# Redesigning a nanobody against L-threonylcarbamoyladenylate synthase

The target was L-threonylcarbamoyladenylate synthase from an unclassified Hydrogenobaculum.

Target sequence: MAFDVKKINEEGVIDSAIYILNKNMPICSPTDTIYGVLAIDNEEAQELLYKIRRPSKKPFLRLLPDIDFLEMYGFKPNDKVFELSKLEGVSIIIKAQDKSLGFRIPQKGFIKELLDKLKKPLLAPSCNKEGEPPAKSIEEAISYFKDEIPLYIDGGFIESPPSTIVEIEQNTIKIVREGMSIDKVKELINKL

Starting nanobody, numbered sequentially along the chain: EVQLVESGGGLVQAGESLRLSCAASGSDLELYDVGWYRQPPGKQREGVAAIDRDYLTDYAESVKGRFAISKANAKNTVYLQMNSLRPEDTAVYYCKVFKGGKDYWGQGTQVTVSS

All structures and outcomes here were computed, and none was measured in an experiment.

## A50G + D52S

This mutant ranked higher than the starting design and became the baseline. In the nanobody's CDR2, A50 had rested against target K58 and D52 had formed a salt bridge with target R54. Their smaller successors only grazed the target, but binder D33 now met K58 and binder D54 paired with target R177. The extra room may have let the loops settle better.

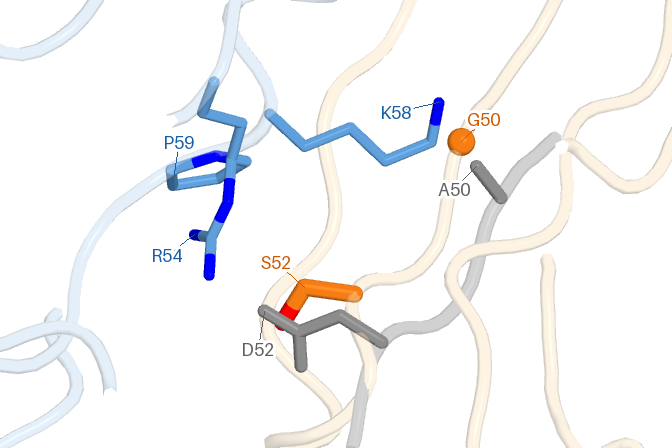
A50G and D52S near target R54, K58 and P59, with old side chains gray, new ones orange and target residues blue. Throughout, dashed lines are the polar contacts of just the one model drawn; the discussion ignores those that don't recur across predictions.

## Y55F + T57W

Predicted binding was weaker. In CDR2, Y55 had lain against target I165, V176 and R177, hydrogen-bonding to the V176 backbone. The pose shifted, taking F55 to target K58 and P59, while the bulky W57 also met K58. Binder D33 lost its salt bridge with target R54.

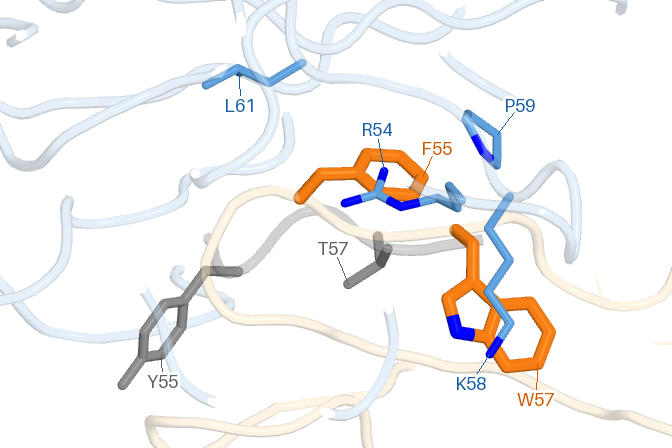
Y55F and T57W near target R54, K58, P59 and L61, with the old binder laid onto the new pose.

## D54G + G101Y

The mutant ranked far lower, and no reliable complex emerged. Glycine removed the CDR2 acid that had paired with target R177, while tyrosine put a large ring in CDR3 where G101 had just brushed target E132. Lost charge, crowding or both could have been responsible.

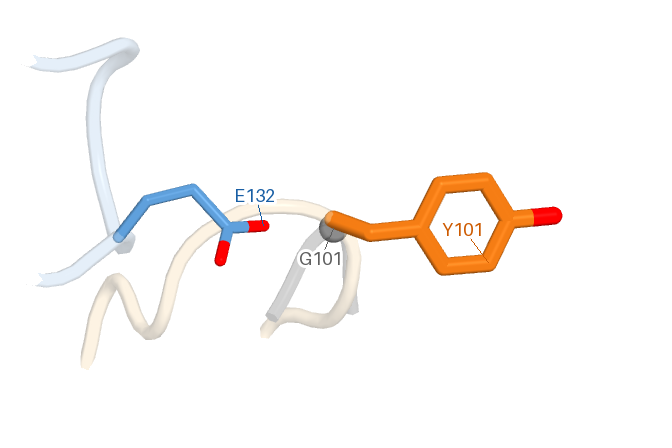
G101Y near target E132, laid onto the baseline pose.

## Y32N + D33L

Predicted binding fell sharply, leaving the nanobody without a convincing placement. In CDR1, Y32 had covered target G131, and D33 had touched target K58 and formed a salt bridge with R54. Leucine removed an acid near the target's acidic E130, but it could not pair with R54, and asparagine offered no ring to cover G131.

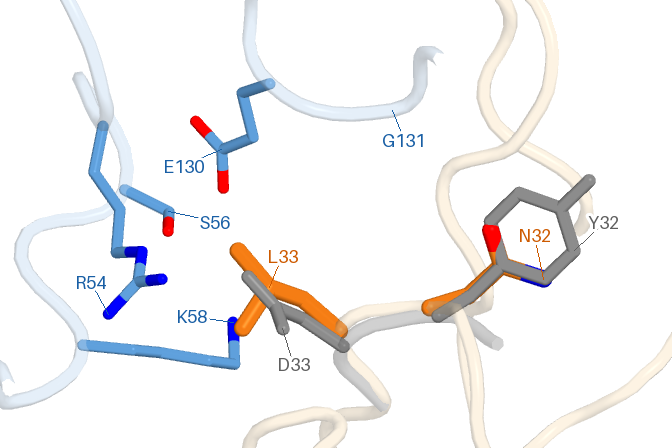
Y32N and D33L near target R54, K58, E130 and G131, laid onto the baseline pose.

## E30V + Y55H

This pair ranked below the baseline. E30 in CDR1 had only skimmed target R177, and valine found no lasting contact. H55 kept target V176 but lost tyrosine's backbone hydrogen bond and its packing with I165 and R177. A smaller, more polar ring probably suited this largely greasy patch less well.

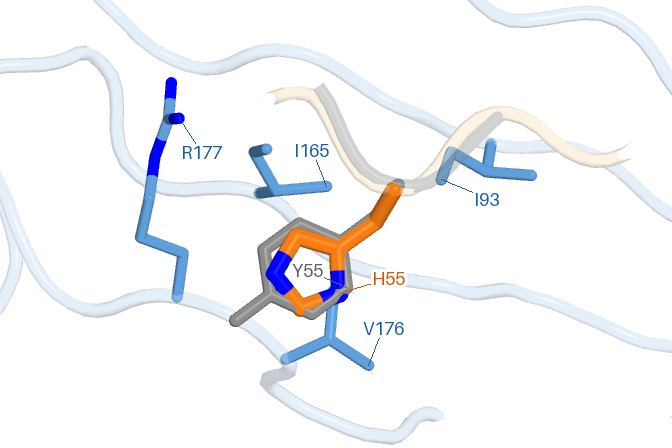
Y55H near target I93, I165, V176 and R177.

## Y55L + D58L

Predicted binding weakened. Leucine at binder position 55 still reached target I165 and V176, but gave up R177 and the hydrogen bond. Further along CDR2, D58 had sat against target P59, whereas L58 only grazed the loop from S56 to P59. Both sites ended up with less contact.

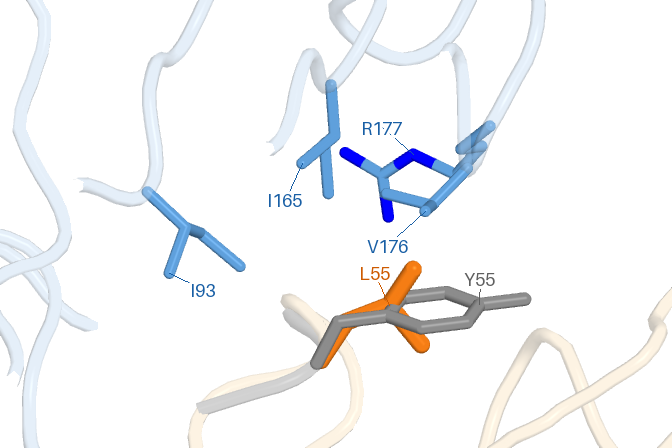
Y55L near target I93, I165, V176 and R177.

## Y55F + G101A

The mutant ranked higher and became the new baseline. F55 stayed against target V176 and R177 without tyrosine's hydrogen bond, and A101 made no steady contact. Binder D33 gained a hydrogen bond to target S56, and binder F98 settled against S56 and K58, although binder R53 and G100 each lost a backbone hydrogen bond.

The hydroxyl at position 55 thus seemed dispensable. The earlier drop with Y55F may have come from its partner, T57W.

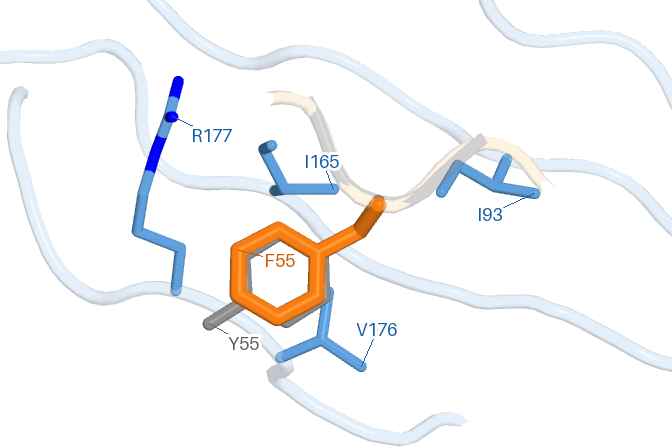
Y55F near target I93, I165, V176 and R177.

## Y32F + G50Q

Predicted binding was much weaker. F32 covered target G131 as tyrosine had, while Q50 pressed against target K58, which glycine had scarcely reached. Binder D33 lost its bond to target S56, and binder F98 left S56 and K58. Glutamine may have crowded this loop, though the missing hydroxyl at 32 could also have mattered.

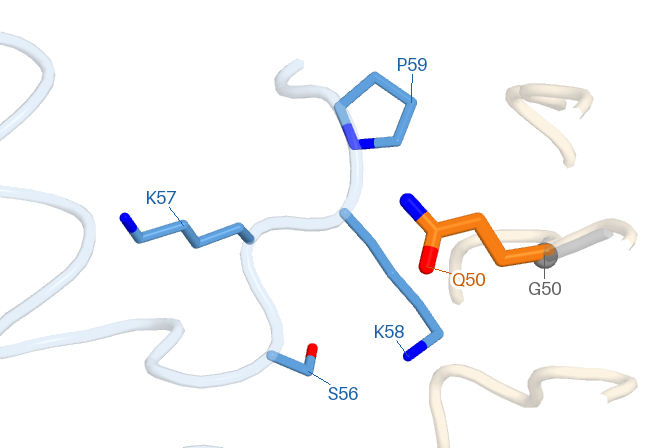
G50Q near target S56, K57, K58 and P59.

## G50A + S52N

This mutant fell far below the baseline. A50 restored contact with target K58, and N52 added a hydrogen bond to the target's P59 backbone. Binder R53 and G100 also regained their backbone bonds. However, binder D33 lost its links to target R54 and S56, and binder D58 left P59. Larger residues here seemed to displace more valuable contacts than they added.

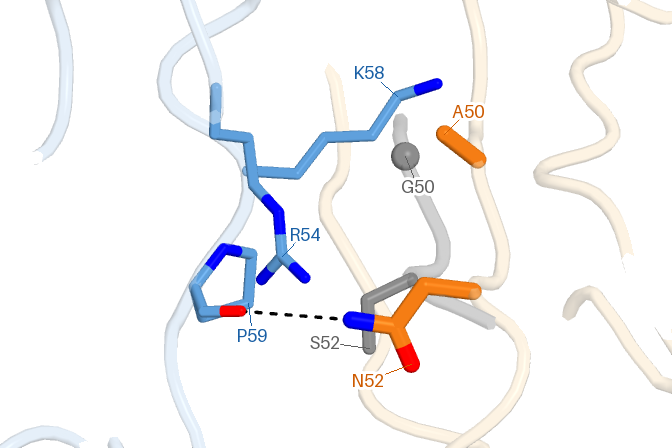
G50A and S52N near target R54, K58 and P59.

## L31H + K99E

The ranking dropped steeply. L31 in CDR1 and K99 in CDR3 had lightly touched the target loop around G131, and neither replacement kept a stable contact. Binder F98 also lost target E130. Turning a positive charge negative beside target E130 and E132 plausibly caused repulsion, although L31H was not tested separately.

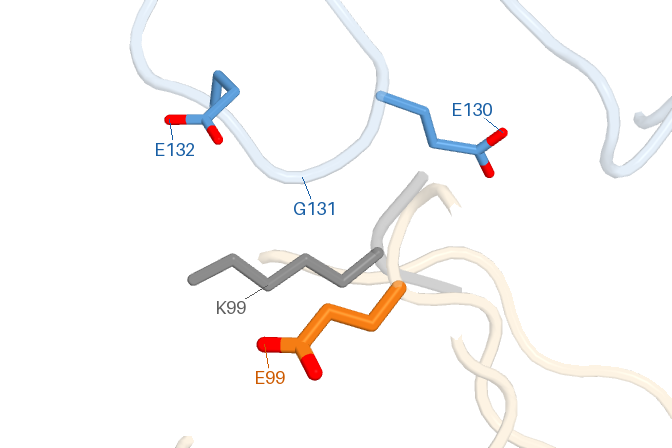
K99E near target E130, G131 and E132.

## F98Y + G100R

Predicted binding was stronger, and this mutant took over as the baseline. In CDR3, Y98 kept target E130 and traded S56 and K58 for P55. G100 had made a backbone hydrogen bond with E130, whereas R100 formed a salt bridge with target E132, a good charge match for this acidic loop. Binder D33 lost its bond to target S56 but nestled against R54, and binder L56 reached target G102. Either replacement may have contributed.

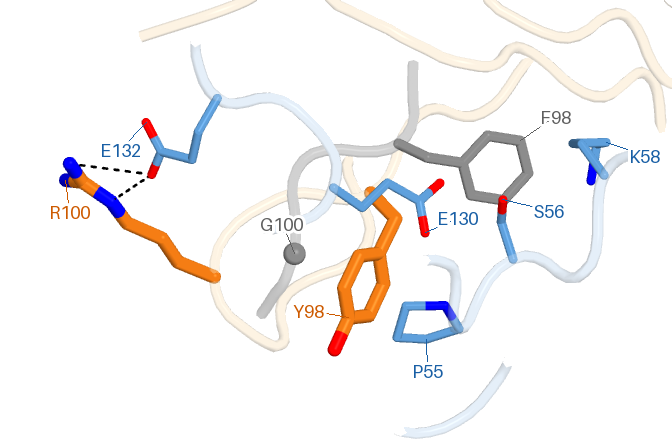
F98Y and G100R near target P55, S56, K58, E130 and E132.

## R53I + D54M

The mutant ranked much lower. Binder R53 had hydrogen-bonded to the target's E132 backbone, despite lying near the target's own positively charged R53. Isoleucine lost that bond and merely brushed target R177. M54 exchanged the R177 salt bridge for contact with target L61 and I165. The greasy contacts apparently did not repay the polar ones lost.

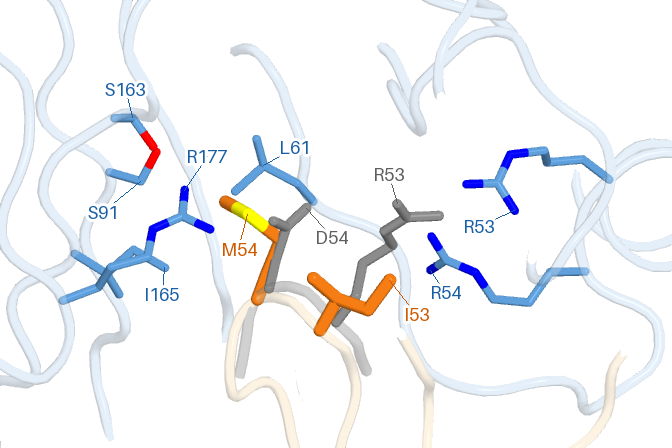
R53I and D54M near target R53, L61, I165 and R177.

## L56M + D58N

Predicted binding declined steeply. In CDR2, L56 had fitted among target P59, F60, L61, I93 and G102, and methionine lost F60 and L61. N58 kept target P59 and added K58, but lacked the negative charge to complement that lysine. Contacts also rearranged around binder R53, Y98 and R100. Branched leucine may have filled this hydrophobic site better.

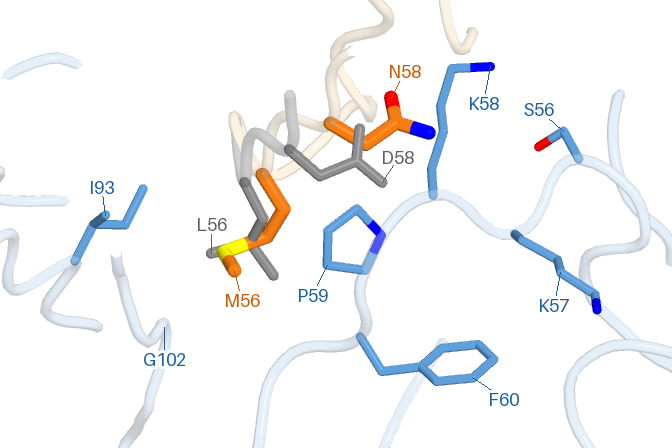
L56M and D58N near target K58, P59, F60, I93 and G102.

## R53Y + D58W

This pair ranked far lower, with no trustworthy binding pose. Large aromatics replaced the binder arginine that had bonded to the target's E132 backbone and the small acid beside target P59. Either ring may have been hard to accommodate.

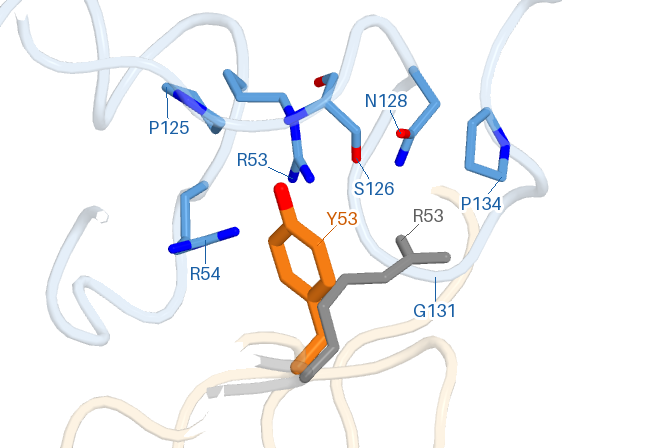
R53Y near target R53, R54, G131 and P134, laid onto the baseline pose.

## L31I + Y32R

Predicted binding was far weaker, and the complex could not be modelled reliably. Binder L31 had been marginal to the interface, while Y32 had lain over target G131. A flat ring may suit that exposed backbone better than arginine, though the mutant containing F32 had also ranked far lower.

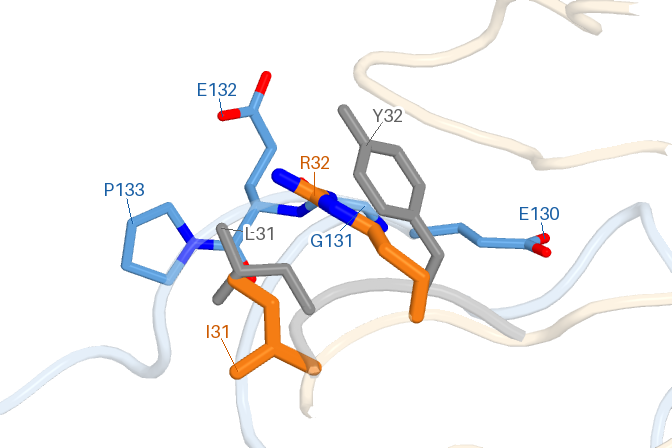
L31I and Y32R near target E130, G131, E132 and P133, laid onto the baseline pose.

## G35Y + R100Y

The ranking fell a long way, again without a dependable pose. Y100 removed the salt bridge with target E132, and Y35 added bulk in CDR1 where glycine had lightly touched target K58. Both were plausible causes.

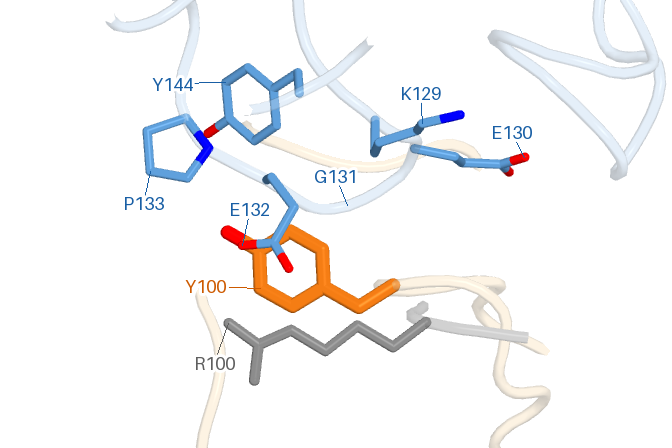
R100Y near target E130, G131, E132 and P133, laid onto the baseline pose.

## What the predictions favor for this target

The best design carried A50G + D52S + Y55F + F98Y + G100R + G101A and ranked far higher than the start, with a confidently predicted interface.

Its sequence: EVQLVESGGGLVQAGESLRLSCAASGSDLELYDVGWYRQPPGKQREGVAGISRDFLTDYAESVKGRFAISKANAKNTVYLQMNSLRPEDTAVYYCKVYKRAKDYWGQGTQVTVSS

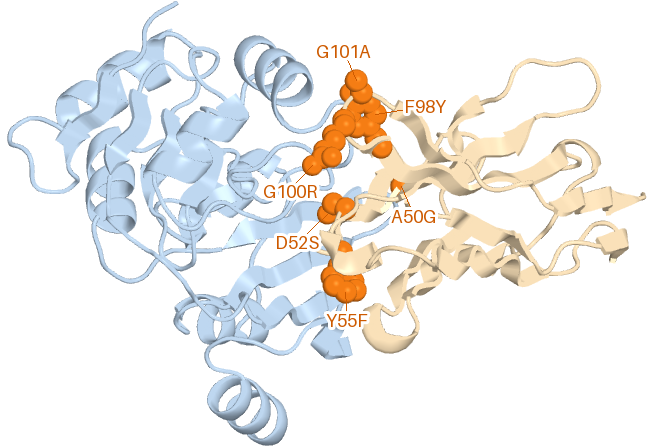
The whole final complex, with the target pale blue, the binder pale orange and side chains that differ from the start as orange spheres.

Replacements came in pairs, so preferences at single positions remain inferences. The predictions favor matching charges: binder acids at 33 and 54 for target R54 and R177, and basic residues at 99 and 100 beside the target's acidic E130–E132 loop. Binder R53 adds a hydrogen bond to that loop's backbone.

For packing, they favor binder L56 in the hydrophobic site around target F60, L61 and I93, and binder F55 against V176 and R177. Binder Y32 covers target G131, Y98 lies against P55 and E130, and D58 rests on P59. Framework Y37 hydrogen-bonds to target K58.

Small residues are favored at binder positions 50, 52 and 101. The changes to avoid are those that add bulk around target K58 and P59, give up the salt bridges to R177 or E132, or bring another acid toward the E130–E132 loop.